# Minibinder mutations against a Fusobacterium animalis Cof family hydrolase

Target, a Cof family hydrolase from Fusobacterium animalis: MKYKLVVCDMDGTLLTSSHKISEYTANIIKQIENNGVKFIIATGRPYLDARYYRDSLKLKSFLITSNGARAHNEENKPIVIENIQKDLVKKLLSYNVGTDIHRNIYLDDKWIIEYEIEGLVEFHKESGYRFNIDNLNKYENEEAAKVFFLGKDKDIENLEKT

Starting binder: MIRLERVRQVRLQGRPHLRLHARLETAGRRYSVLAIQAASPGWELVRRRRVEVGDSVIFILRHRNARGEVRYQFVTAQ

Computed backbone of the complex, before any changes:
């Protein structure tokens, strides 16, 4: 058996429940690379969030982020960019969600929200990845990495039906 | 804590996309998340997929339940 590449997820695999990489895990990754095997992180997290963890391990590796919609090489140059086209972005932002659903948009390196809500930053706290507050209508004619809606279970279930 | 509950590939305006449902629990609050992003062509998230890169073969044991939750476990041939 001869392997030259390992692809590993972050949440629930590399990261502890406190969203950190343990010393034990870091040592195993180093051993993998010392044996001539490339180690690549593949995650649903955005690039800047995942890059924090890769850099903390001192890895010079490709990153596959945003569930495959982004990839960056060892020199941090983007080699995969897949976006929602602007017509669909405009349509997604045109839904009347009222004040019970919180709209979010990820551009290339920006996370834009309309207003702050409690606890939204906590998930990204370790990496320091943060949102920007702005008028989302300014971005309706741009391509986006992701559009998402956050709210209570019932409100999100109702939104999905539309 | 964020948990991805469901992932579906959908076609929107003739292009493939992912529609994701997740649950976010933070600061004593619970939220549901509905997200849309473009689907990366040519790569599909499946259970227990073998991945070939260059002249090498790696066994990646990946389990994705019906809710779209994914766990990876790698297995080296040596």
């Amino acid at each position: 058996m001869k392997y030259k590449l390992v692809v590993c997820d972050m949440d629930g695999t590399l990261l502890t429940s406190s969203h950190k990489i343990s010393e034990y895990t870091a040592n195993i990754i180093k051993q993998i690379e010392n044996n001539g095997v490339k180690f690549i992180i593949a995650t649903g997290r955005p690039y800047l969030d995942a890059r924090y963890y890769r850099d903390s391990l001192k890895l010079k590796s490709f990153l596959i982020t945003s569930n495959g919609a982004r990839a960056h090489n060892e020199e941090n140059k983007p080699i995969v960019i897949e976006n929602i086209q602007k017509d669909l972005v405009k349509k997604l932002l045109s839904y009347n969600v009222g004040t019970d659903i919180h709209r979010n948009i990820y551009l290339d390196d920006k996370w834009i929200i309309e207003y702050e809500i409690e606890g939204l930053v906590e998930f990204h706290k370790e990496s320091g990845y943060r949102f920007n507050i702005d008028n989302l209508n300014k971005y309706e004619n741009e391509e986006a990495a992701k559009v998402f809606f956050l709210g209570k279970d019932k409100d999100i279930e109702n939104l999905e039906k539309t | 804590m964020i948990r991805l509950e469901r992932v579906r590939q959908v076609r929107l305006q003739g292009r493939p996309h992912l529609r994701l449902h997740a649950r976010l629990e933070t600061a004593g609050r619970r939220y549901s998340v509905l997200a849309i992003q473009a689907a990366s062509p040519g790569w599909e998230l499946v259970r227990r997929r073998r991945v070939e890169v260059g002249d090498s073969v790696i066994f990646i044991l990946r389990h994705r339940n019906a809710r779209g939750e994914v766990r990876y476990q790698f297995v080296t041939a040596q």

All structures and outcomes below were predicted by computation, not measured in an assay.

Trial 1. The binder was altered by p.Phe74Arg in strand 6, where phenylalanine had no stable target contact. Its predicted grip was thereby tightened, and the mutation was kept. The pose shifted and binder Arg29 left target Glu118, but Arg74 found no steady partner, so the contacts did not explain the gain.

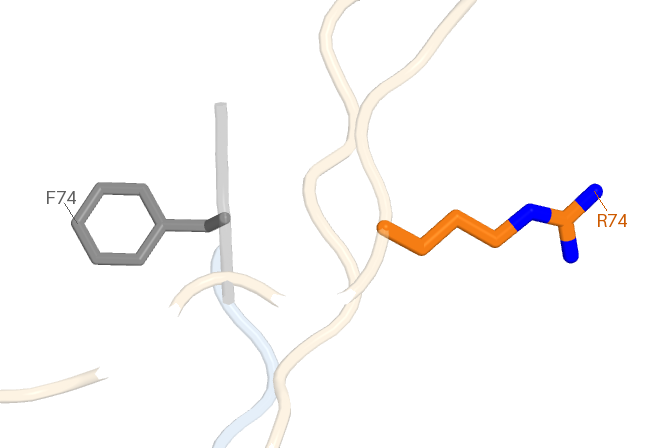
p.Phe74Arg, old side chain gray and new orange, with the old binder overlaid on the new pose and no target residue (otherwise blue) near enough to draw. Dashes in these pictures mark polar contacts in a single prediction; the description keeps to bonds found in a majority of the models.

Trial 2. p.Arg23Trp + p.Arg29Glu replaced a strand 2 arginine salt-bridged to target Asp153 and a strand 3 arginine with no lasting contact. Next to the running best, the variant was predicted to bind worse and was dropped. Trp23 only rested against Asp153, which also lost its hydrogen bond from binder Ser32. Depriving this carboxylate of polar partners probably hurt, though neither mutation was tested alone.

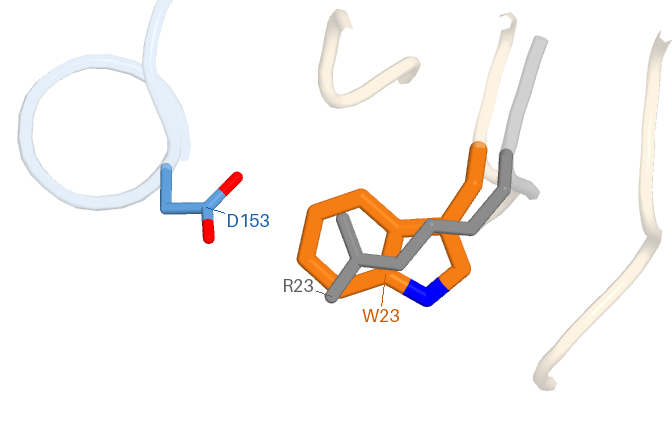
p.Arg23Trp with target Asp153.

Trial 3. p.Leu34Phe changed a strand 3 residue that paired backbones with target Phe149 and touched Leu159 and Glu160. It seemed binding-neutral in the prediction, so leucine stayed. The ring preserved those contacts and added packing on Phe149, suggesting room for a larger hydrophobic group but little reward.

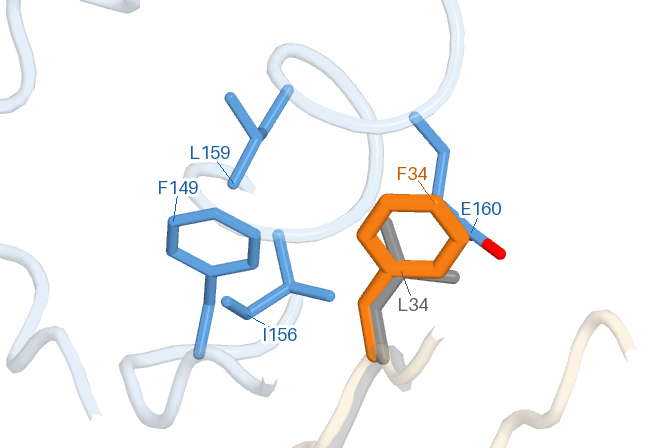
p.Leu34Phe with target Phe149, Ile156, Leu159 and Glu160.

Trial 4. The binder was altered by p.Val46Ala in strand 4, where valine grazed target Ile64. Its modelled grip stayed about as it was, and the mutation was not kept. The pose shifted and alanine made no stable contact, so that light touch probably mattered little.

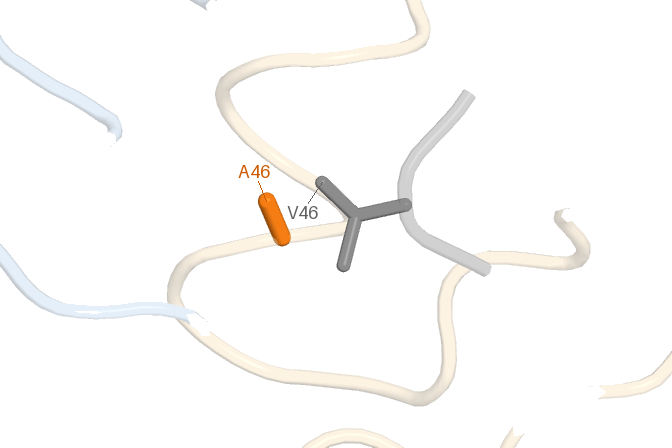
p.Val46Ala, with the old binder overlaid on the new pose and no target residue near enough to draw.

Trial 5. p.Leu61Asp put a charge in strand 5, where leucine had no steady target partner. Next to the running best, the variant was predicted to bind about equally well and was set aside. Aspartate also lacked a partner, which probably explained the indifference, although binder Arg29 regained target Glu118.

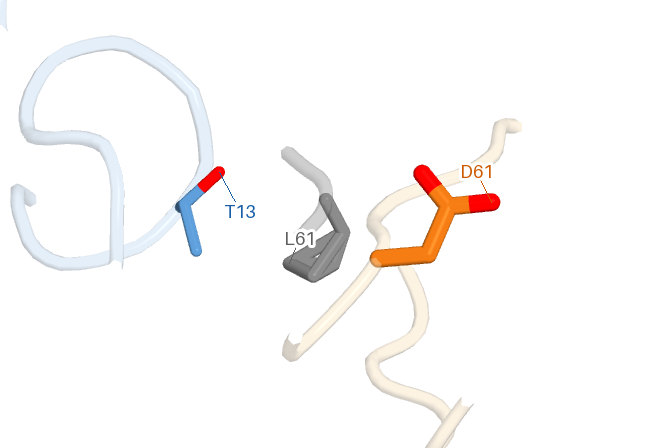
p.Leu61Asp with target Thr13.

Trial 6. p.Ala38Asn enlarged a strand 3 residue lying against target Glu82 and Asn83. It seemed to hurt predicted binding, and alanine stayed. Asparagine retained both contacts and added a hydrogen bond to the Asn83 backbone, which perhaps failed to repay the cost of fitting in a larger side chain.

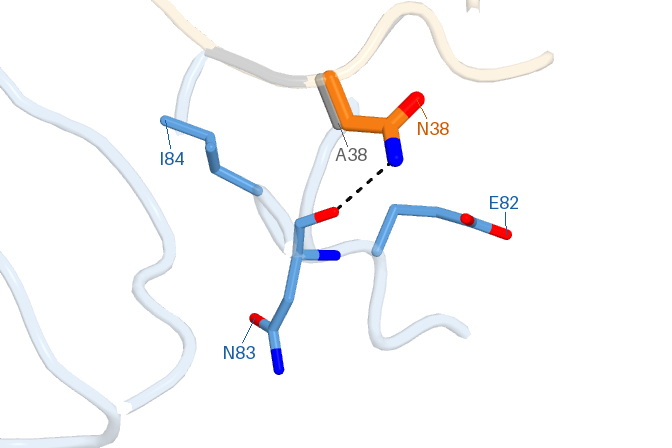
p.Ala38Asn with target Glu82, Asn83 and Ile84.

Trial 7. The binder was altered by p.Tyr31Phe, removing the hydroxyl from a strand 3 ring seated against target Ile117 and Leu150. Its computed grip tightened, making this the running best. Phenylalanine held the same partners, while binder Met1, Thr26 and Ala27 gained contacts with target His19, Phe123 and Glu122, respectively. The hydrophobic patch probably preferred the less polar ring.

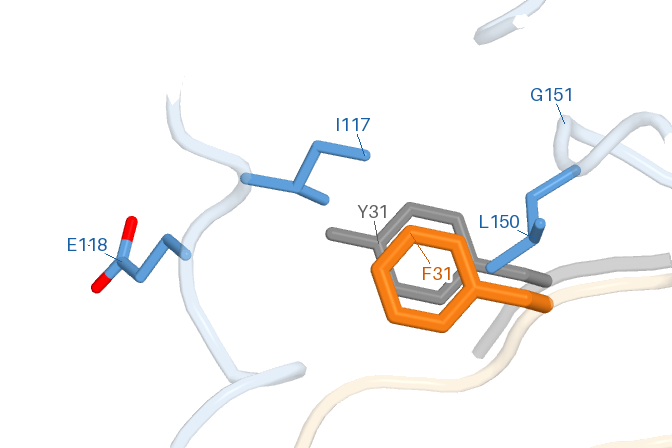
p.Tyr31Phe with target Ile117, Glu118, Leu150 and Gly151.

Trial 8. p.Asp55Arg reversed the charge of a loop residue with no lasting target contact. Next to the running best, the variant was predicted to bind better and was carried forward. Arg55 had no steady partner either, but the pose shifted: among other changes, binder Phe31 reached target Gly151 and binder Gln73 hydrogen-bonded to the target Asn67 backbone. The benefit was presumably indirect.

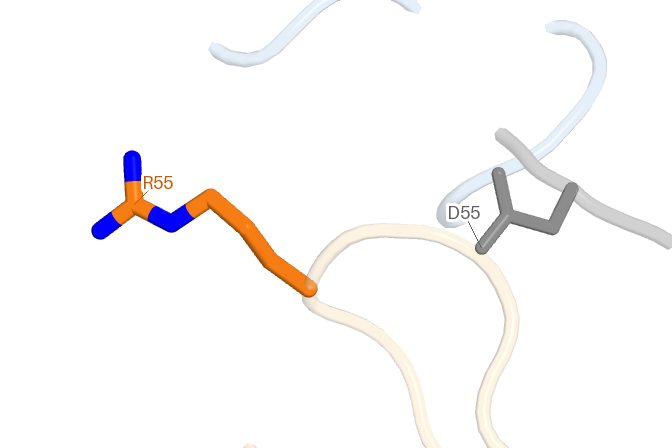
p.Asp55Arg, with the old binder overlaid on the new pose and no target residue near enough to draw.

Trial 9. p.Gln13Leu + p.Thr76Ser changed two loop residues. Gln13 had touched target Asp87 and Leu88, hydrogen-bonding to the latter's backbone, while Thr76 had hydrogen-bonded to target Gly44 and Asn67. The pair seemed to help predicted binding and was kept. Leu13 traded its hydrogen bond for packing that extended to target Lys91, and Ser76 retained only its backbone bond to Asn67. Binder Arg15 and Arg74 gained salt bridges to target Asp87 and Asp9, respectively. The packing and bridges may have contributed, but neither mutation could be credited alone.

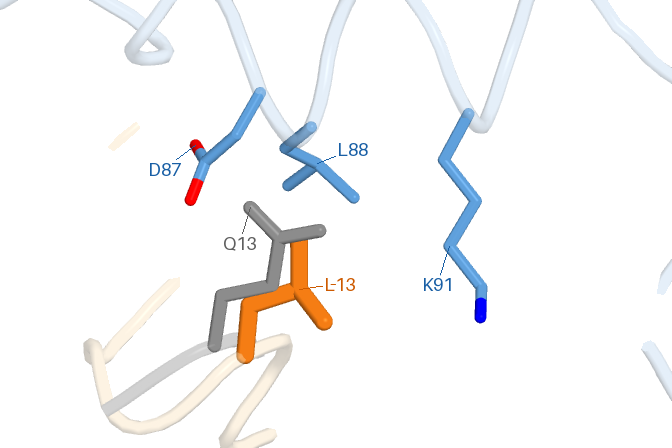
p.Gln13Leu with target Asp87, Leu88 and Lys91.

Trial 10. The binder was altered by p.Leu24Val in strand 2, where leucine leaned on target Phe123. Its predicted grip was greatly loosened, so leucine stayed. Valine still touched Phe123, but contacts changed elsewhere, including loss of the bridge from binder Arg15 to target Asp87. The shorter, beta-branched side chain may have seated the strand differently.

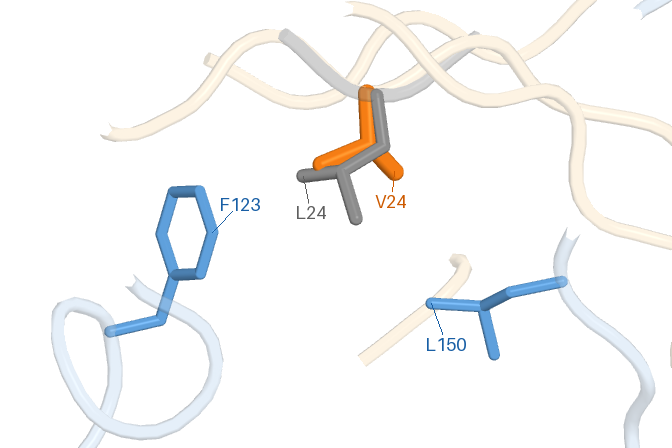
p.Leu24Val with target Phe123 and Leu150.

Trial 11. p.His17Gln replaced a strand 2 ring resting on target Leu88. Next to the running best, the variant was predicted to bind far worse and was dropped. Glutamine still met Leu88, but binder Arg74 lost target Ala42 and Thr43. The flat ring may have packed better, though the local contacts did not explain so large a loss.

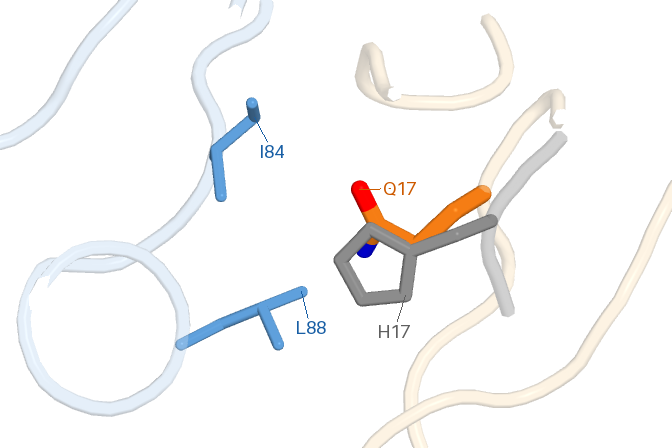
p.His17Gln with target Ile84 and Leu88.

Trial 12. p.Met1Ile + p.Arg74Asn changed strands 1 and 6. Met1 had brushed target Phe123, while Arg74 by now bridged to target Asp9, lay against Ala42 and Thr43, and hydrogen-bonded to Asn67 and the Thr43 backbone. The pair seemed to hurt predicted binding severely and was discarded. In a shifted pose, Ile1 only grazed target His19 and Phe123, and Asn74 only target Tyr3. Asparagine was plausibly too short for arginine's site, though its effect was not isolated.

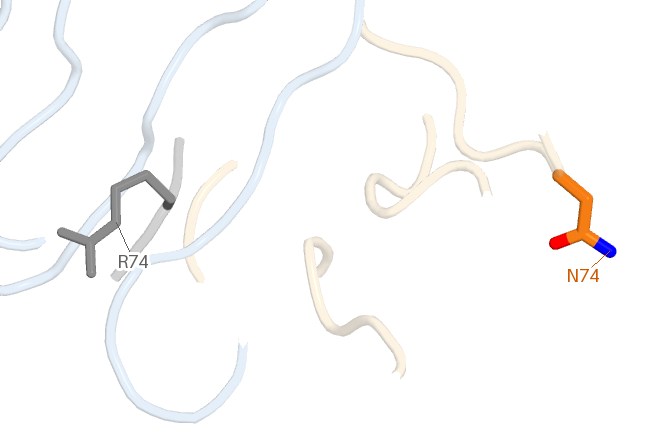
p.Arg74Asn, with the old binder overlaid on the new pose and no target residue near enough to draw.

Trial 13. The binder was altered by p.Arg74Trp, replacing the arginine that engaged target Asp9, Ala42, Thr43 and Asn67. Its modelled grip loosened, and arginine stayed. Tryptophan merely lay against Asp9, suggesting that a bulky ring suited this polar site less than a flexible hydrogen-bonding chain.

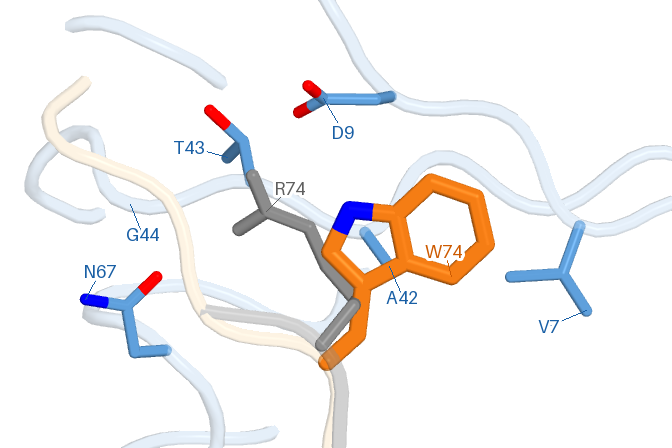
p.Arg74Trp with target Val7, Asp9, Ala42, Thr43, Gly44 and Asn67.

Trial 14. p.Arg6Glu + p.Ala27Val changed a strand 1 arginine lightly touching target Glu160 and a loop alanine set against target Glu118. Next to the running best, the variant was predicted to bind far worse and was dropped. Glu6 placed a negative charge near Glu160, while Val27 left Glu118 and only skimmed target Gly119 and Glu122. Repulsion, poorer loop fit or both could have been responsible.

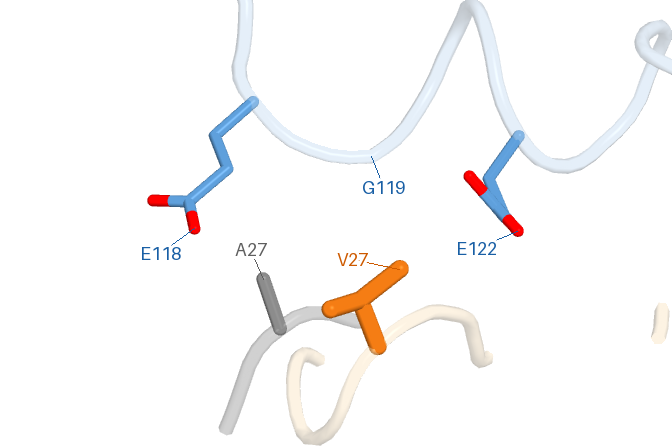
p.Ala27Val with target Glu118, Gly119 and Glu122.

Trial 15. p.Arg74Pro replaced the strand 6 side chain reaching target Asp9, Ala42, Thr43 and Asn67. It seemed to hurt computed binding greatly and was not kept. The pose shifted, and proline made no stable contact. Unable to donate hydrogen bonds, it probably could not serve this site and may also have distorted the strand.

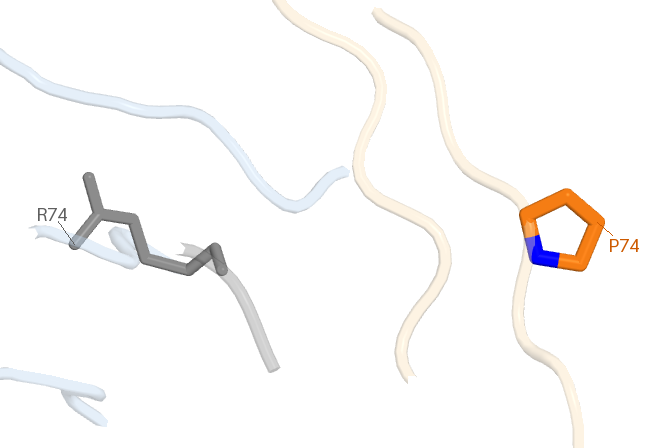
p.Arg74Pro, with the old binder overlaid on the new pose and no target residue near enough to draw.

Trial 16. The binder was altered by p.Arg74Gln, removing the charge that paired with target Asp9 beside Ala42, Thr43 and Asn67. Its predicted grip remained about as it was, and arginine was retained. Glutamine touched Asp9 and Ala42 and hydrogen-bonded to the Ala42 backbone, while binder Ser76 gained a bond to target Gly44. Reach and hydrogen bonding therefore appeared more important than charge.

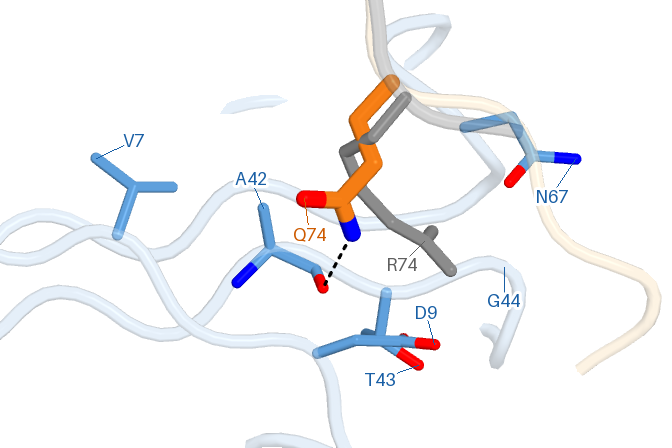
p.Arg74Gln with target Val7, Asp9, Ala42, Thr43, Gly44 and Asn67.

Trial 17. p.Ser32Ala changed a strand 3 serine that paired backbones with target Gly151, hydrogen-bonded to Asp153 and touched Ile156. Next to the running best, the variant was predicted to bind far worse, so serine stayed. Alanine kept the backbone pairing and lay against Asp153 and Ile156, but the side-chain bond vanished and the pose shifted. The hydroxyl had probably helped hold the binder in position.

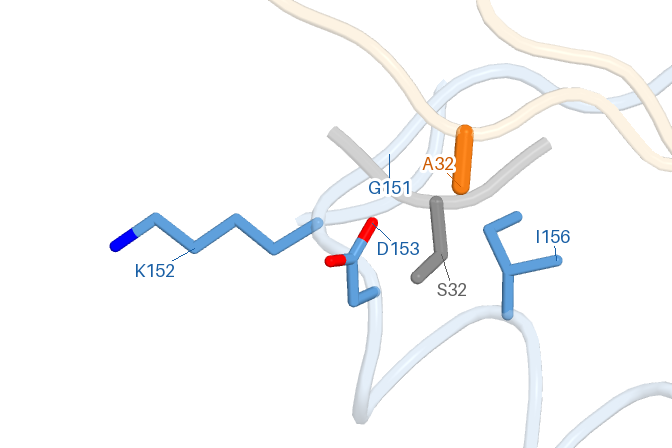
p.Ser32Ala with target Gly151, Lys152, Asp153 and Ile156.

Trial 18. p.Ala38Leu added hydrophobic bulk where strand 3 met target Glu82 and Asn83. It seemed to hurt predicted binding severely and was discarded. Leucine kept both contacts, while binder Gln78 lost target Arg45. Since asparagine had also fared worse, size was a likelier problem than polarity.

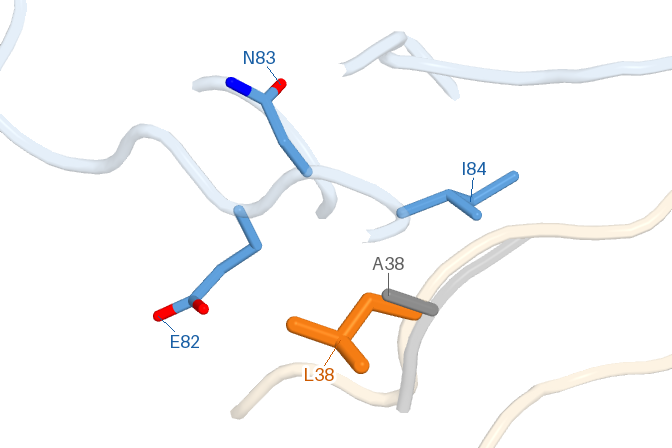
p.Ala38Leu with target Glu82, Asn83 and Ile84.

The overall best design came from trial 9 and carried p.Gln13Leu + p.Tyr31Phe + p.Asp55Arg + p.Phe74Arg + p.Thr76Ser. It was predicted to bind far better than the start, with a confidently modelled interface.

Final binder: MIRLERVRQVRLLGRPHLRLHARLETAGRRFSVLAIQAASPGWELVRRRRVEVGRSVIFILRHRNARGEVRYQRVSAQ

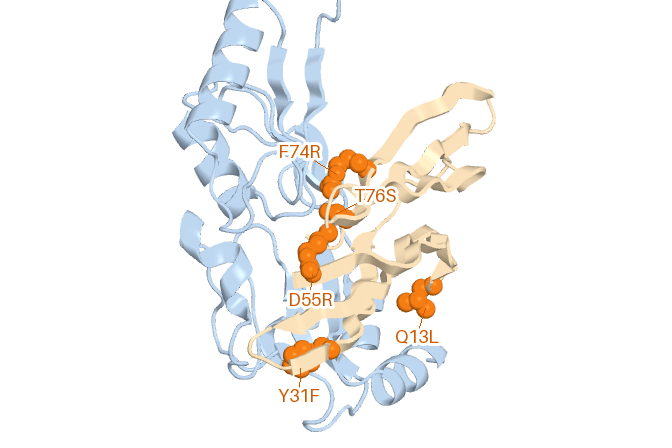
The final complex, target pale blue and binder pale orange, with side chains that differ from the start as orange spheres.

The predictions favored a binder whose strand 3 paired backbones with the target, joining binder Ser32, Leu34 and Ile36 to target Gly151, Phe149 and Val147. Along that strand they preferred phenylalanine over tyrosine at 31, a hydroxyl at 32 for target Asp153, a hydrophobic residue at 34 and a small alanine at 38. Around it, they favored binder Leu24 against target Phe123, binder His17 against target Leu88, and a long, flexible hydrogen-bond donor at 74, arginine or glutamine, near target Asp9 and Ala42. Binder Leu13 and Ser76 were supported only as a pair, and Arg55 helped without a steady contact.

The predictions argued against bulk at binder position 38, valine at 24, glutamine at 17, alanine at 32, and tryptophan or proline at 74. Less certainly, because the mutations came in pairs, they disfavored asparagine at 74, losing the salt bridge from binder Arg23 to target Asp153, and placing an acidic side chain near target Glu160.